A lysine projects from a helix near the amino terminus of the YcfA-like protein, offering a partner both a charged tip and a long hydrocarbon stem. This helix, the loop leading into it and the carboxy-terminal tail form the site addressed here by a nanobody of 126 residues. All structures and outcomes below are computed, so even the most plausible effects remain predictions untested by measurement.

The target sequence is: MNMLNARHLKTLSLIFSVPTPSALEWRKIEVLFIALGAKVSEGKGSRVRFEINNVVASFHRPHPDKEAKIYQVRDAKTFLETIGVKP

The starting nanobody is: EVQLVESGGGVVQPGGSLRLSCAASGFISSLSIMYWYRQAAGIERELIASIVGTRITSYVKSVKGRFTISRDNSENTMYLQMNSLRAEDTGLYYCAKEDPDNDNDDDNDNNAGDYWGQGTLVTVSS

Predicted complex (target, then binder):
């Protein structure tokens, strides 16, 4: 596994935090997934799809807000757990 | 307030091994990000290994395969097992921890920690 930078690790830590953060920017989650090697597929509108090791997660990018919705952070956590990325 | 104290540094021949410890006082969350850095004379401090929880580890290329970061939450201690040491590994080794509540937008790899130890010296004799 390649080295994640400090910002990636912070995002990872925040995704797993309790309570689920409400101020985590979606862009930071997306950057983390890409750094972990996700294949990214764009769909219609705000739809985006990530795939790592044949595990797929689909999201709608939040708009107009920058912050991920709490349920999106929870979905991101589930995706990470499914691919074996657990702190 | 968290304080970090490194130990285990010393003088070792090339090819040798050392195990560094970083003992933390105070509470350390299981999700805390902890780091090892090193600084050789005249060179900017470099991040060499990171750990989140007990399972997510990351290494720079120059140490990958030779160094292993680990963490024992029950002992509030982080370790760096250093094998196959080389002269270029000589330097002052620091442990560091990120404050999970600090929203620092200027984080970079060379200055990611919020709490730092005093360092432990590793000398690989030529």
């Amino acid at each position: 596994m390649n080295m994640l930078n400090a910002r990636h690790l912070k995002t990872l830590s925040l995704i797993f935090s309790v309570p689920t953060p409400s101020a985590l920017e979606w862009r930071k989650i997306e950057v983390l997934f890409i750094a972990l090697g996700a294949k990214v597929s764009e769909g219609k509108g705000s739809r985006v799809r990530f795939e790592i090791n044949n595990v797929v997660a689909s999201f709608h990018r939040p708009h107009p807000d920058k912050e991920a919705k709490i349920y999106q952070v929870r979905d991101a956590k589930t995706f990470l757990e499914t691919i074996g990325v657990k702190p | 307030e968290v304080q970090l104290v490194e130990s285990g540094g010393g003088v070792v021949q090339p090819g040798g091994s050392l195990r560094l410890s970083c003992a933390a006082s105070g509470f350390i969350s299981s999700l805390s990000i902890m780091y090892w850095y090193r600084q050789a004379a005249g060179i900017e401090r470099e991040l060499i290994a990171s750990i989140v929880g007990t399972r997510i580890t990351s290494y720079v290329k120059s140490v990958k395969g030779r160094f292993t970061i680990s963490r024992d939450n029950s002992e509030n201690t982080m370790y760096l097992q250093m094998n196959s040491l080389r002269a270029e590994d000589t330097g002052l080794y620091y442990c560091a921890k990120e404050d999970p509540d600090n929203d620092n937008d200027d984080d970079n790899d060379n200055n990611a920690g919020d709490y730092w130890g005093q360092g432990t010296l590793v000398t690989v004799s030529s």

Numbering runs sequentially along each chain and follows no antibody scheme. At the outset, the binder's first complementarity-determining region (CDR1) lays L31 and I33 against the helix. CDR2 meets the target's tail through V52, R55 and I56, and its amino-terminal loop through S58. In CDR3, E98 forms a salt bridge with the lysine, target K10. Each step makes one or more swaps in the incumbent, the best design so far, and is judged against it.

Relative to the starting design, I56P in CDR2 weakens the predicted association with the target. The isoleucine rests against target L12, V85 and K86, where helix and tail come together. With proline, the model cannot place the binder reliably, so there are no new contacts to compare. Proline restricts the backbone and lacks an amide hydrogen, and either property could distort CDR2.

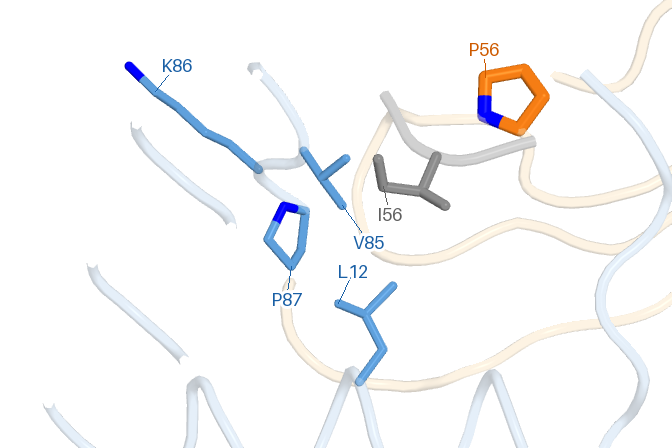
I56P laid onto the earlier design's pose, with the old side chain gray, the new one orange, and target L12, V85, K86 and P87 blue. Dashes in these pictures mark polar contacts in a single prediction; a bond that most other predictions lack is treated as absent in the text.

The double swap I56G/D109S is modelled as an affinity-reducing change. It removes the isoleucine side chain and shortens a CDR3 residue that lies against target N5 and hydrogen-bonds to the backbone of A6. No dependable complex emerges. Glycine may leave CDR2 too flexible, but the loss cannot be assigned to either swap alone.

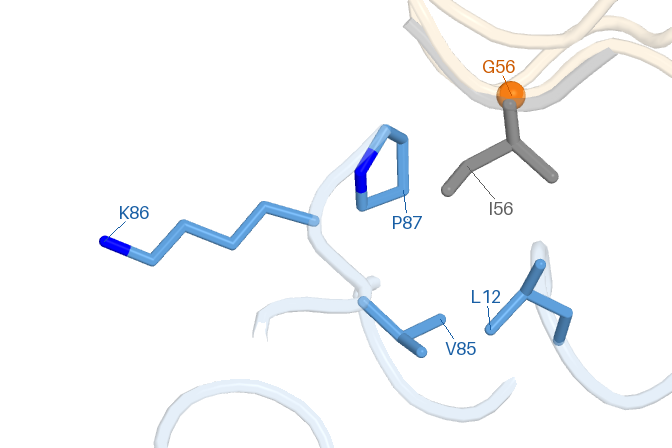
I56G superimposed on the earlier design's pose, beside target L12, V85, K86 and P87.

For R55Y in CDR2, the computed call on binding is unfavorable. The arginine hydrogen-bonds to the backbone of target K86 and P87 and leans on the proline ring. Tyrosine is probably a poor substitute for a flexible side chain so rich in donors, although the variant's placement is too uncertain to confirm this.

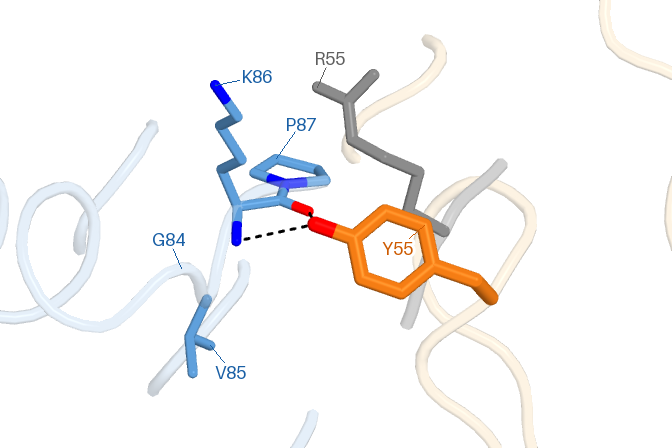
R55Y and the target's tail, G84 through P87.

Compared with the incumbent, still the starting design, S58Q/D107S strengthens the modelled association. At binder position 58, glutamine preserves serine's hydrogen bond to the backbone of target L4 and adds packing against M3 and L4. In CDR3, position 107 bonds to target R7 through its backbone both before and after. The visible gain thus lies at 58, though the swaps come together and shedding the aspartate's charge may also matter. Both are carried forward.

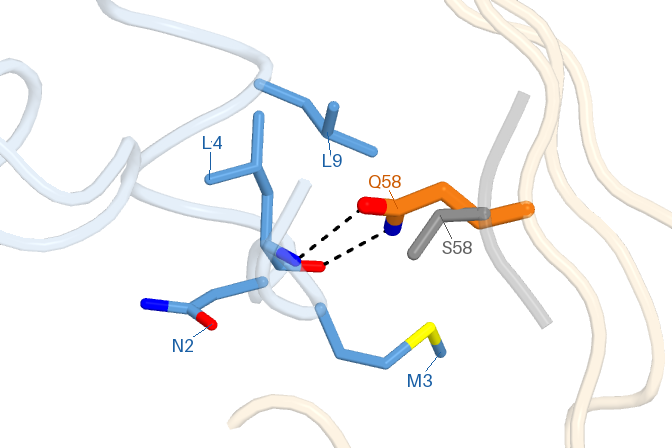
S58Q beside target N2, M3, L4 and L9.

In this new background, I56P is predicted to be a strongly affinity-reducing change. The isoleucine now contacts target P87 as well as L12, V85 and K86, while the proline variant again lacks a trustworthy binding mode. The added packing at nearby binder position 58 apparently cannot make up for a constrained backbone.

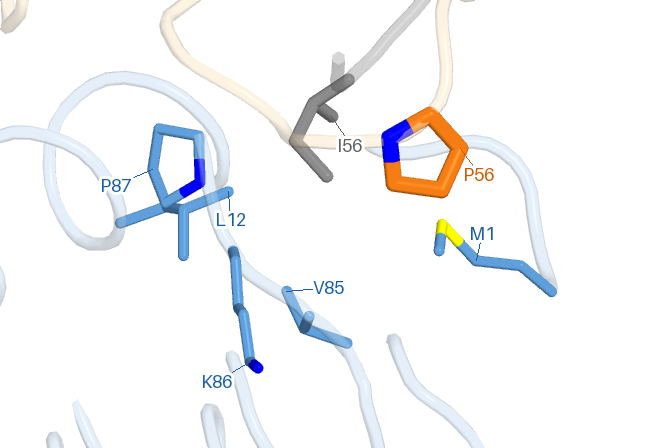
I56P laid onto the earlier design's pose, near target L12, V85, K86 and P87.

The next step, Q58K, receives a strongly unfavorable prediction for binding. Glutamine supplies both packing and a backbone hydrogen bond at the target's amino-terminal loop. Lysine has comparable reach but trades the neutral amide for a charge that is costly to withdraw from water. That explanation is only an inference, since the variant yields no reliable geometry.

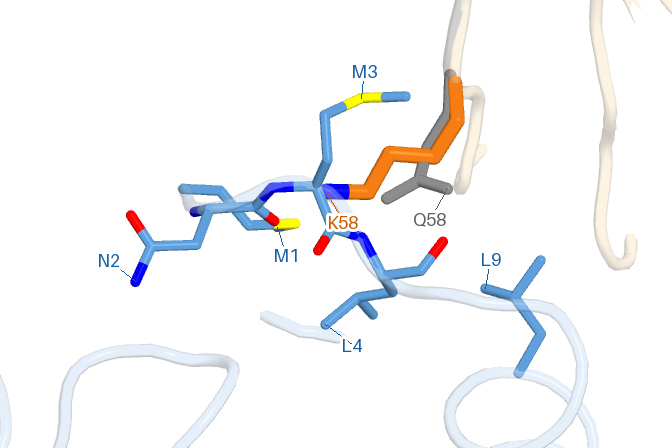
Q58K superimposed on the earlier design's pose, with target M1 through L4 and L9.

Relative to the incumbent, E98L in CDR3 greatly strengthens the predicted association. The salt bridge to target K10 disappears, and leucine instead packs against both K10 and A6. Nearby, binder P100 gains contact with target S13 and L14, and binder N102 gains a hydrogen bond to K10. An exposed salt bridge often yields little net energy because both partners are already well hydrated. Covering the lysine's stem while another residue supplies a polar partner seems the better arrangement. This variant becomes the incumbent.

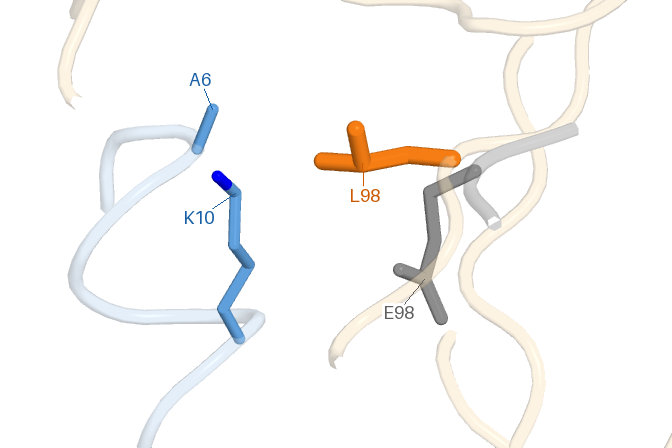
E98L beside target A6 and K10.

In the modelled complex, I56T is an essentially affinity-neutral change. Isoleucine's packing on target V85, K86 and P87 gives way to glancing contact with these residues and L12, while binder V52 picks up target S13. Either that gain compensates or close packing at position 56 contributes little. The incumbent keeps its isoleucine.

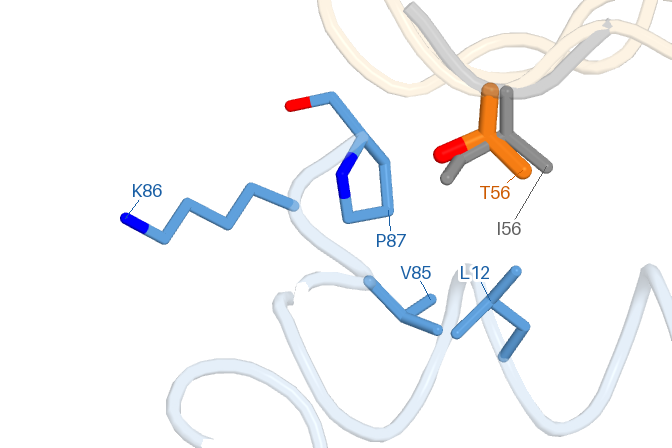
I56T with target L12, V85, K86 and P87.

For Q58L, the computed effect on binding is strongly unfavorable. Leucine reaches target L4 and L9, but gives up the contact with M3 and the hydrogen bond to the L4 backbone. The losses spread: binder L47 and V60 both leave target M3, and binder L98 leaves A6. The glutamine's hydrogen bond may hold the target's loop where other residues can pack on it, a service that hydrocarbon alone cannot provide.

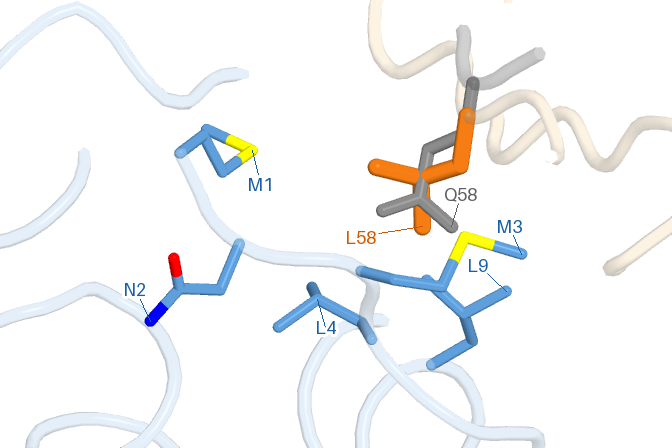
Q58L beside target M1 through L4 and L9.

Made in the present incumbent, R55Y weakens the predicted association. This time the contacts can be read. Arginine lies against target K86 and hydrogen-bonds to its backbone, whereas tyrosine only rests on P87. Aromatic rings often pair well with proline, but here that contact does not appear to repay what is lost at K86.

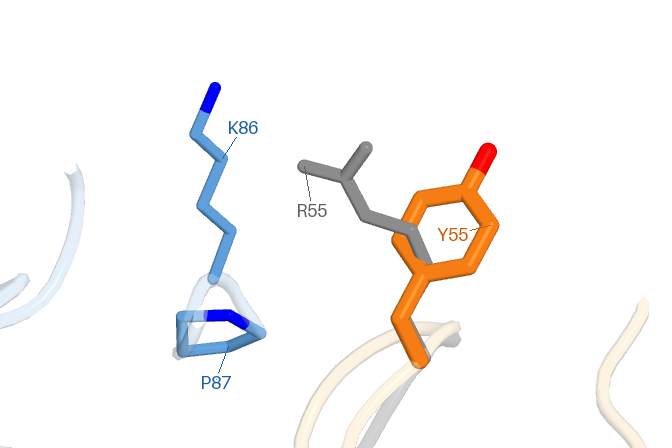
R55Y with target K86 and P87.

The neighboring CDR2 swap T54I is expected to leave affinity about the same. Threonine and isoleucine alike merely graze target P87, so the extra hydrophobic surface probably finds nothing to cover. Threonine stays.

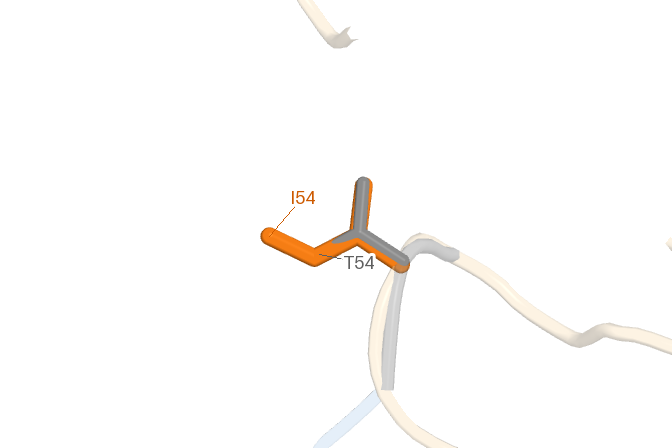
T54I, with no target residue close enough to be drawn.

The pair I33M/D109T draws a strongly unfavorable call for predicted binding. In CDR1, I33 fits against target L9, K10 and S13, while in CDR3, D109 meets target N5 and the backbone of A6. The model finds no convincing arrangement for the variant. A longer, unbranched methionine might fit the helix poorly, or threonine might fail to keep the backbone bond, and this step cannot separate the two.

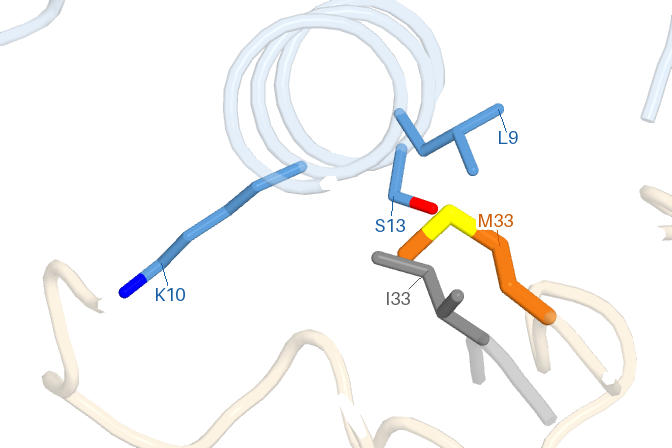
I33M beside target L9, K10 and S13.

Against the incumbent, L31T in CDR1 strengthens the computed association. Threonine retains the hydrogen bond from its own backbone to target S13 and the packing on F16, but loses leucine's contact with P87. These contacts do not explain the improvement. The swap is carried forward.

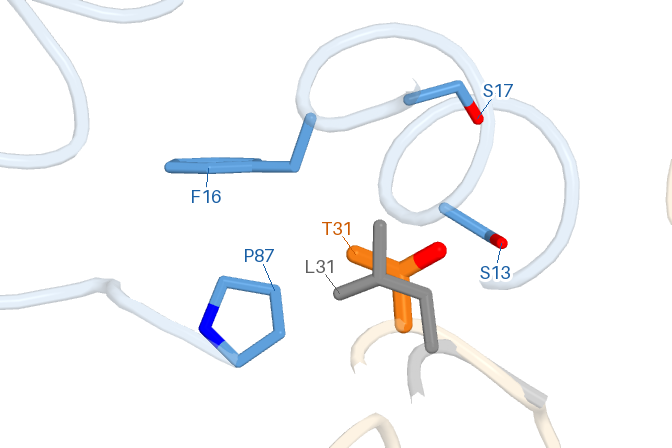
L31T with target S13, F16, S17 and P87.

Back in CDR3, L98V is modelled as an affinity-reducing change. Leucine spans target A6 and K10, whereas valine, shorter by a carbon, scarcely reaches K10. Binder P100 also loses its packing on target K10 and S13, and binder V60 parts from M3. Taken with the glutamate that first stood here, this suggests that the position needs reach as well as nonpolar character.

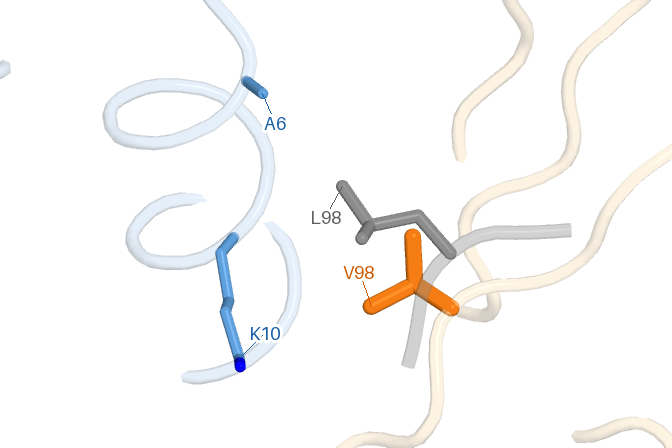
L98V beside target A6 and K10.

For P100W, also in CDR3, the predicted effect on binding is strongly unfavorable. Proline sits against target K10, S13 and L14, and of these the much larger tryptophan keeps only L14. Binder D106 loses its packing on target A6 and K10, and binder V60 loses M3. Proline's compact ring probably both fits the helix and shapes the loop around it.

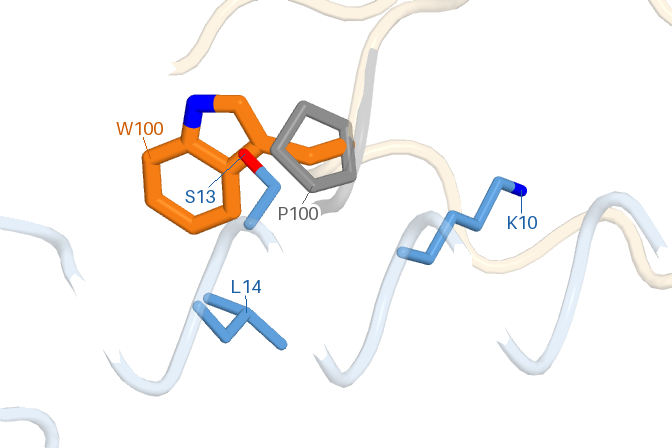
P100W with target K10, S13 and L14.

Relative to the incumbent, I56W does not appreciably alter the modelled association. Tryptophan keeps target L12 and P87 and exchanges V85 and K86 for L4 and L9. Binder V52 gains contact with target L12, and the backbone of binder N104 bonds to K10. However, binder R55 loses its packing on P87, as does binder D106 on A6 and K10. Gains and losses appear to cancel, and the swap is not kept.

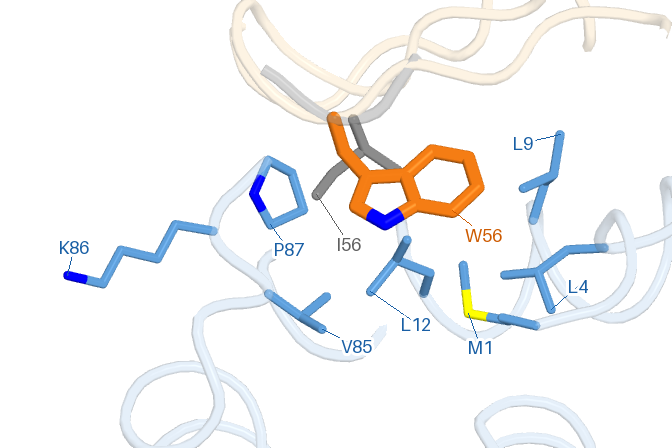
I56W among target L4, L9, L12, V85, K86 and P87.

The best design overall carries L31T/S58Q/E98L/D107S. It is predicted to bind far better than the start, and its interface is modelled with confidence.

Its sequence is: EVQLVESGGGVVQPGGSLRLSCAASGFISSTSIMYWYRQAAGIERELIASIVGTRITQYVKSVKGRFTISRDNSENTMYLQMNSLRAEDTGLYYCAKLDPDNDNDDSNDNNAGDYWGQGTLVTVSS

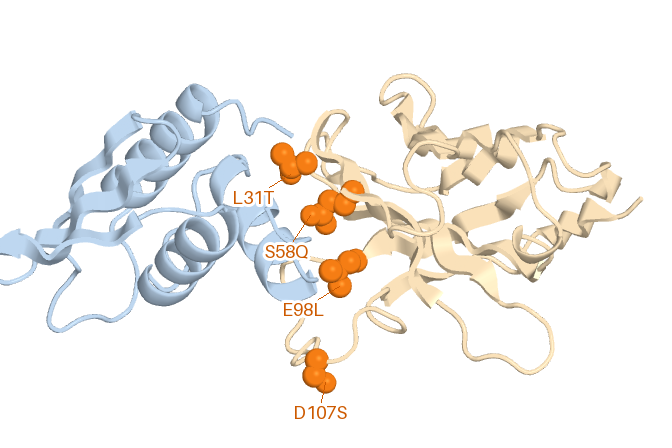
The whole final complex, with the target pale blue, the binder pale orange and the side chains that differ from the start as orange spheres.

Along the target's helix, the predictions favor surrounding K10 with well-fitted nonpolar surface while leaving it polar partners. Leucine at binder position 98 serves better than glutamate or the shorter valine, and compact proline at 100 far better than tryptophan. Binder N102 and D106 supply the lysine's hydrogen bonding and salt bridge. Threonine is preferred to leucine at binder position 31, beside target F16. Binder I33 and D109 are prudently retained, although neither is tested alone.

At the target's two ends, the predictions favor side chains that hydrogen-bond to backbone while packing alongside it: glutamine at binder position 58 for target M3 and L4, and arginine at 55 for target K86 and P87. They argue against leucine or lysine at 58 and tyrosine at 55. There is more latitude at binder position 54, which accepts threonine or isoleucine, and at 56, where isoleucine, threonine and tryptophan fare about equally but proline, and possibly glycine, is best avoided.